The surface this binder covers on the Lapidilactobacillus nucleoside 2-deoxyribosyltransferase is a long helix, flanked by a second helix and several loops, with oily and charged side chains lying side by side. The binder is a 65-residue miniprotein made of two helices joined by a loop.

Target sequence: MIFVVKVYLAGPFFDKFGIEARRVAQVKAVLSCNETVDTIFSPKDEDVTDPVISQLTFMSAEWQQAVFEHDLEGLLAADVLVVIADSETNMNGSDDGTAFEVGYWYAMNQVQQQANGATPKPVVLLAQSTDKLNLMLAKATTYFTQNLLDLRRLDFNQIPQRDFVGEVN

Starting binder: SAKTLRWIGKALEALGEVILVFNIVMNSNEDDPEFKEYLRKELLKDIKNLQQLIKELIEEYKREQ

Predicted structure:
Amino acid sequence: MIFVVKVYLAGPFFDKFGIEARRVAQVKAVLSCNETVDTIFSPKDEDVTDPVISQLTFMSAEWQQAVFEHDLEGLLAADVLVVIADSETNMNGSDDGTAFEVGYWYAMNQVQQQANGATPKPVVLLAQSTDKLNLMLAKATTYFTQNLLDLRRLDFNQIPQRDFVGEVN
Amino acid sequence: SAKTLRWIGKALEALGEVILVFNIVMNSNEDDPEFKEYLRKELLKDIKNLQQLIKELIEEYKREQ
């Protein structure tokens, strides 16, 4: 019996030339190949199709607030956080929005564990292009990989522990 | 299976997109030549990774036959 899992895909928001958008699309495509993954919430895709957001003027104050709330709702509804931790636009550094989402996820799980003993929901972190990772992201990670194909093969119902091994900064 | 073929299609689409982005970057007026060279190298690695994914999916499709 395979339980199917809701994934939130945290990818770089700041983008040049569409580089990050296609990286996010690439990871989404790989996850869609994984039979244990049910749905994938990817902020860029989900925000564009949301009926409330699509009626608001792009980058208006109302739009910004609606996007923020919608993305946080998606994050709260997910079973596993998948993180693209290296931004090519930011020379393999982390994206501020992605780091915020990881921090929010971690805190949310700490509160739930404290309140009702819930097992913390895992963080699967992908960094294809770097073996240097921000300390906070490294320590918040359940399963680290540099290999995109691991995301296709991983059993999202039973995410094993696989610590980051490499240089932290 | 039809699912595996659909995944191959998605991967081929992604490969086309990264090649398009590669051309956009190489034809851009980016002022920093070191940043442009960095992006060239990263995009070539992305192409290689997608080619490997497509290869894996094709082998899986063949095993399903």

All structures and binding outcomes here are computed predictions, with no experiments behind them. Each candidate makes its swaps in the best design so far, the baseline, and is compared with it.

What does K10M/L39R do to the starting binder? Predicted affinity decreases, and the candidate has no reliable placement on the target. K10, in the binder's first helix, only grazes target A29 and S32, while L39, in the second, rests against target F17 and I19. A charged arginine probably suits that oily patch poorly, though the two swaps cannot be judged separately.

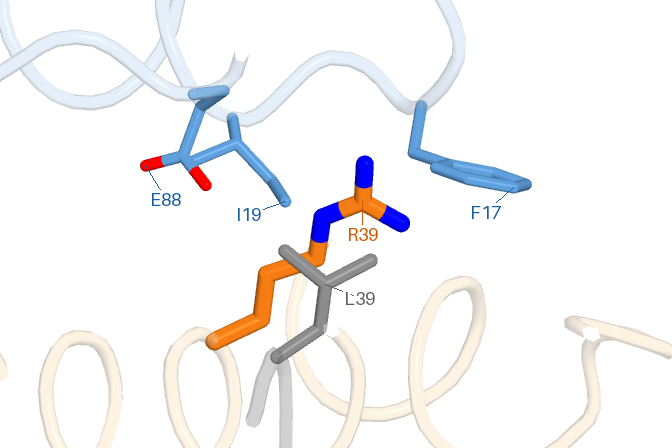
L39R near target F17, I19 and E88, with the old side chain gray, the new one orange and target residues blue. Only one of the repeated predictions is pictured each time, with dashes for its possible hydrogen bonds; only those that persist from model to model count as bonds in the text.

How does K10I/L50M compare? Predicted affinity is much higher, and this becomes the baseline. Where lysine made only a glancing contact, I10 settles against target A29, a natural match for a branched hydrophobic side chain. In the second helix, M50 lies against target Q26, as leucine did. The contacts point toward position 10, but neither swap is tested alone.

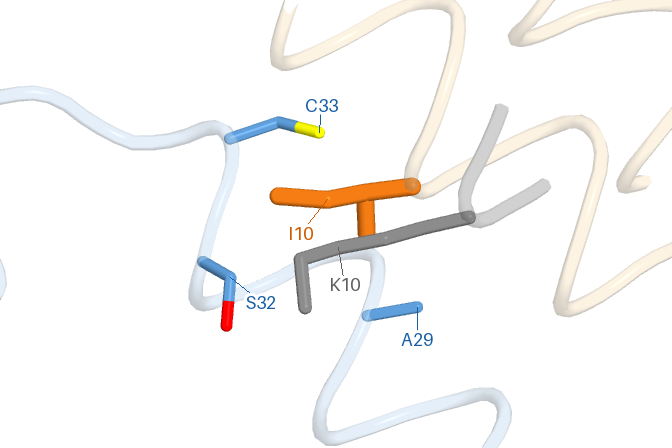
K10I beside target A29, S32 and C33.

What happens with V21H/L53S, one swap in each helix? The pair is predicted to weaken binding greatly. In the baseline, V21 sits against target I19 and R22, and L53 against target L149. No trustworthy complex emerges for the candidate, plausibly because both hydrophobic contact residues have become polar.

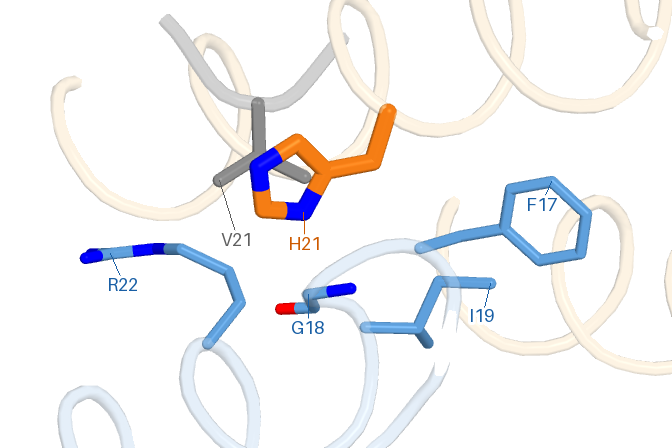
V21H among target F17, G18, I19 and R22.

What about K3E/D46I? Predicted affinity decreases sharply, and the binding arrangement becomes uncertain. K3, near the start of the first helix, forms a salt bridge with target E35. D46, in the second, forms one with target R22 and makes a backbone hydrogen bond to target Q26. Glutamate would likely repel E35 and isoleucine cannot pair with arginine's charge, so either swap could be responsible.

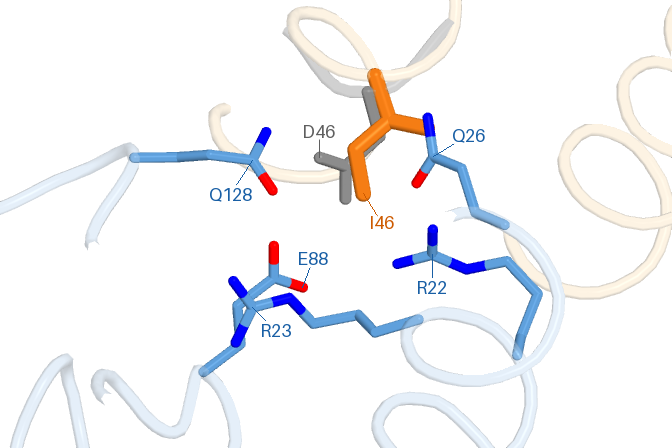
D46I, laid onto the earlier design's pose, near target R22, Q26 and E88.

How does L53A fare on its own? It is expected to reduce affinity greatly, and no dependable pose remains. Alanine is nonpolar and favors helices, but is probably too short to replace leucine's contact with target L149. Together with the earlier serine candidate, this suggests that the position needs hydrophobic bulk.

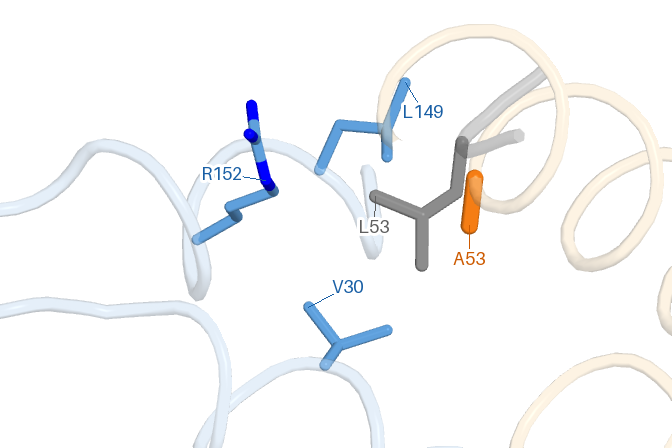
L53A facing target V30, L149 and R152.

Where does E17D/Y38L land? Its predicted affinity is lower. In the second helix, Y38 lies against target E88, M91 and N92 and hydrogen bonds to N92, whereas leucine merely brushes E88. In the first, shortening E17 removes light contact with target R22 and A25. New hydrogen bonds to target Q128 appear elsewhere without making up the difference. The missing tyrosine ring and hydroxyl look like the likelier cause.

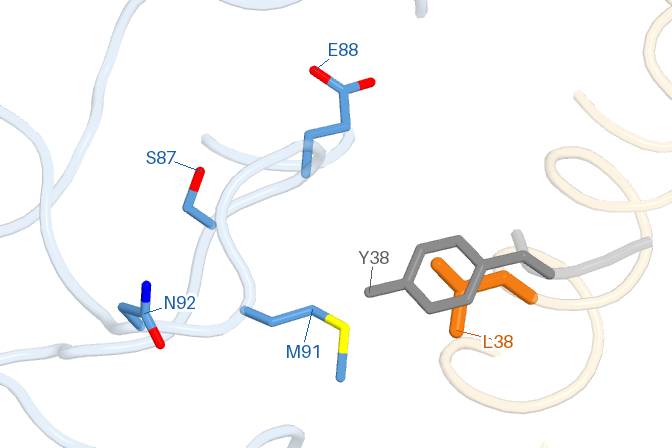
Y38L next to target E88, M91 and N92.

What if the pair is E17D/D46E, which changes lengths but keeps both charges? This is predicted to weaken binding. E46 retains the salt bridge with target R22, and D17 again has no lasting contact. Although E42 gains a salt bridge with target R23, the binder's V21 and V25 lose target I19, and its I24 loses target F17. A preserved charge pair can thus come with disturbed packing some distance away.

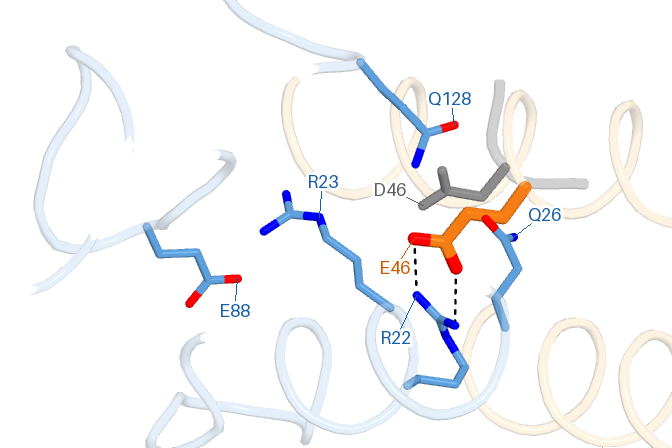
D46E with target R22, R23 and Q26.

What comes of L43Y/L57E, both in the second helix? Predicted affinity decreases. E57 turns leucine's faint contacts into packing against target C33 and a salt bridge with target R152. Y43, however, loses leucine's light touch on target R22 and E88, and the bridge from binder K3 to target E35 disappears. An attractive new contact need not mean a better interface overall.

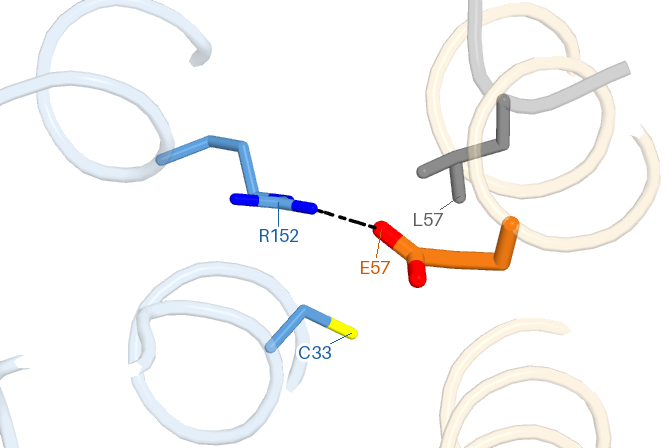
L57E alongside target C33 and R152.

And L43Y by itself? Predicted affinity is again lower, so the tyrosine is a liability even without L57E. It finds no stable partner on the target, and other contacts shift: binder V18 trades target R22 for Q26, and V25 loses target F17. The large ring may alter how the helices sit.

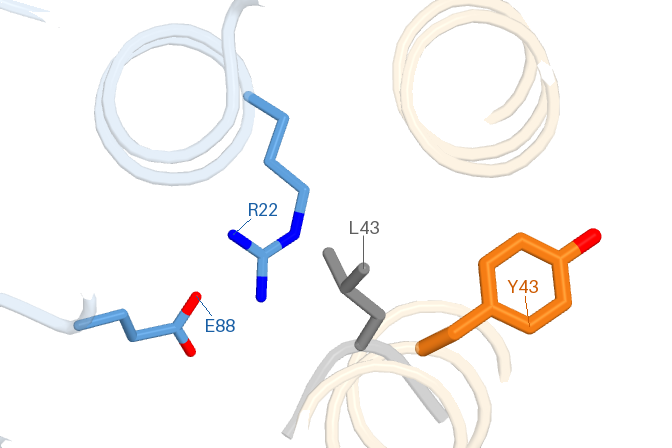
L43Y near target R22 and E88.

What is the effect of A14L/D46E? Predicted affinity is far lower, with no convincing bound structure. A14, in the first helix, just reaches target A29, and leucine may be too large for that space. D46E lengthens the partner of target R22 and has already appeared in one losing candidate, so the blame may be shared.

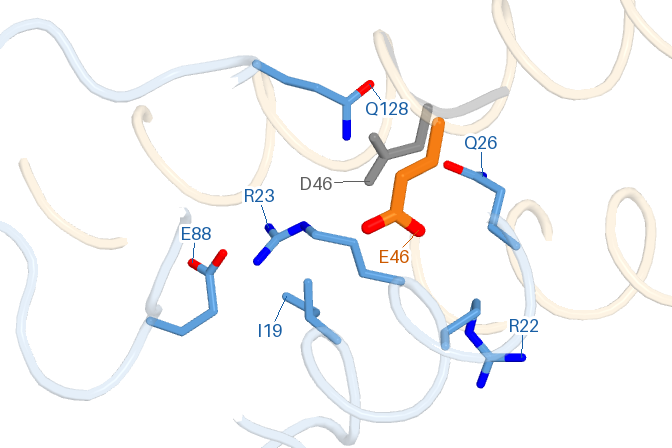
D46E amid target I19, R22, Q26 and E88.

How does the interface respond to F35Y? Predicted affinity is essentially unchanged, and the baseline stays. F35, early in the second helix, leans on target T89 and M91. Tyrosine keeps the M91 contact and hydrogen bonds to the backbone of T89. That bond may do little more than replace one with water.

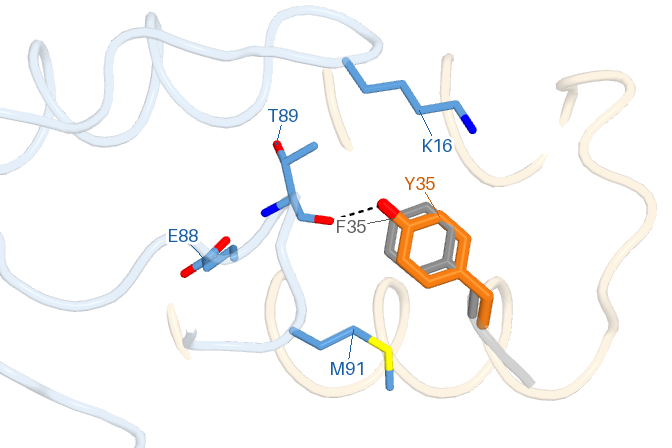
F35Y by target E88, T89 and M91.

What does E17F/L43M bring? Predicted affinity increases, and both swaps join the baseline. Glutamate only skimmed the target helix, but the binder's new F17 lies across target A21, R22 and A25, where alanines and arginine's hydrocarbon stem offer a ring a nonpolar shelf. Flexible M43 nestles against target R22, which tyrosine failed to do. Either swap may contribute, and contacts elsewhere are both gained and lost.

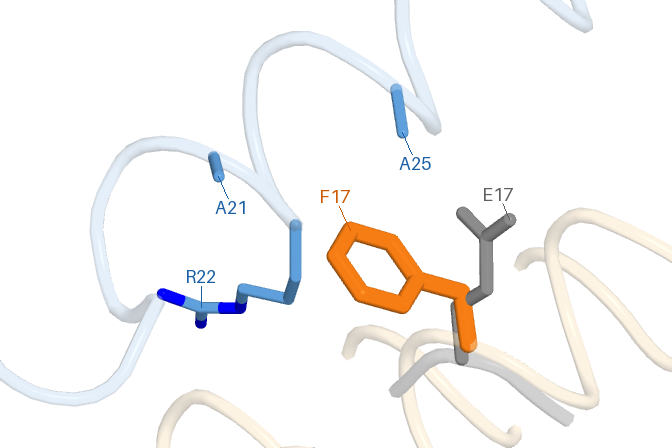
E17F with target A21, R22 and A25.

How do V21Y/V25L, a turn apart in the first helix, perform? They are expected to reduce affinity substantially. Y21 contacts target I19 and R22 and hydrogen bonds to the I19 backbone, but L25 loses valine's hold on I19. Binder V18 also lets go of target R22 and Q26, and binder F17 of target A21. The larger side chains may wedge this stretch away from the surface.

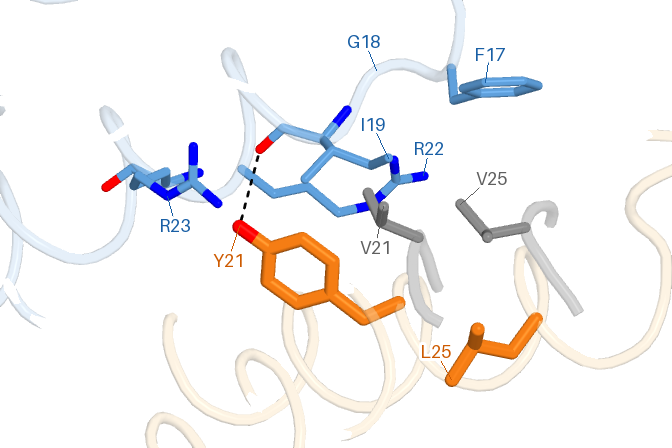
V21Y/V25L near target F17, G18, I19 and R22.

What follows from K3T/D46L? Predicted affinity decreases steeply, and the binder cannot be placed with any certainty. Neither new side chain can keep the salt bridges to target E35 and R22. Unlike K3E/D46I, this candidate introduces no repelling charge, which suggests that losing the original interactions is costly enough. Their separate contributions remain unknown.

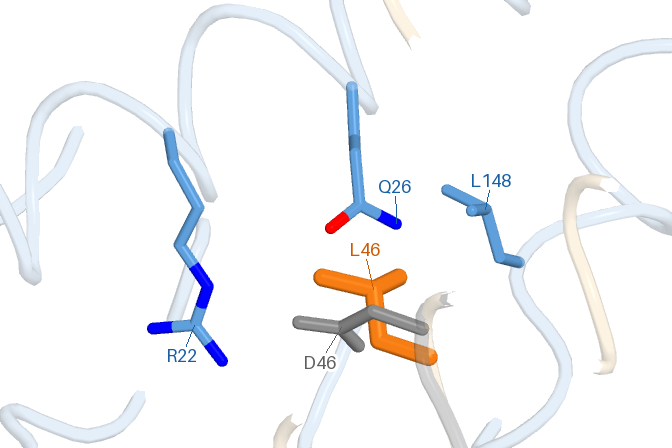
D46L, laid onto the earlier design's pose, near target R22, Q26 and L148.

What does F35H change? Predicted affinity stays about level, so phenylalanine is kept. In this baseline F35 rests on target E88, while histidine hydrogen bonds to that residue's backbone and contacts target T89 and M91. As with tyrosine, the site seems to accept a more polar ring without rewarding it.

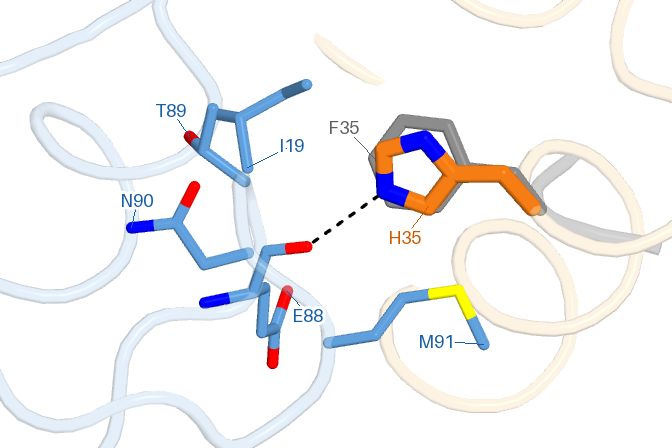
F35H beside target E88, T89 and M91.

What about D31V, in the binder's connecting loop? It is predicted to strengthen binding and is carried forward. Aspartate had no persistent contact, whereas valine sits against target F17, and neighboring binder E30 now touches that ring too. Covering an exposed aromatic side chain with a nonpolar one is the likely benefit.

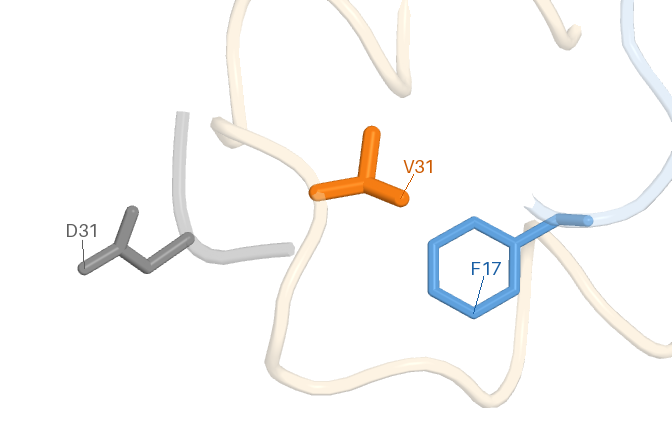
D31V near target F17, with the old binder laid onto the new pose.

The best design overall carries K10I/E17F/D31V/L43M/L50M. Its predicted affinity is far higher than the starting binder's, and its interface is modelled with confidence.

Final binder: SAKTLRWIGIALEALGFVILVFNIVMNSNEVDPEFKEYLRKEMLKDIKNMQQLIKELIEEYKREQ

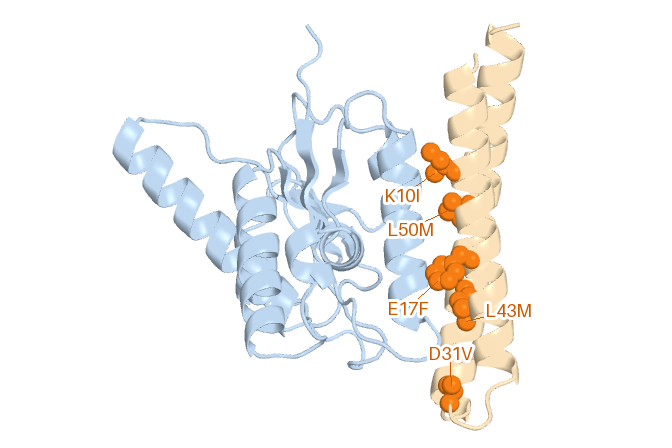
The whole final complex, with the target pale blue, the binder pale orange and side chains that differ from the start as orange spheres.

Against this target, the predictions favor well-fitted hydrophobic side chains along the long helix: binder I10 against target A29, binder F17 across target A21, R22 and A25, and methionines at binder positions 43 and 50, although these were tested in pairs. Single swaps give the clearest support to leucine at binder position 53, facing target L149, and valine at 31, facing target F17. Compact valines are favored at binder positions 21 and 25, while 35 accepts phenylalanine, tyrosine or histidine.

Around that packing, the predictions favor keeping polar partners matched: binder K3 with target E35, binder D46 with target R22, and binder Y38 with target N92. The best design also pairs its E30, E56 and E60 with target K16, R153 and R152, and sets its W7 against target C33, though no swap tests those positions. In the binder, avoid a small residue at 53 or tyrosine at 43. On the less direct evidence of paired swaps, also avoid arginine at 39, leucine at 38, extra bulk at 14, 21 or 25, and replacing K3 or D46.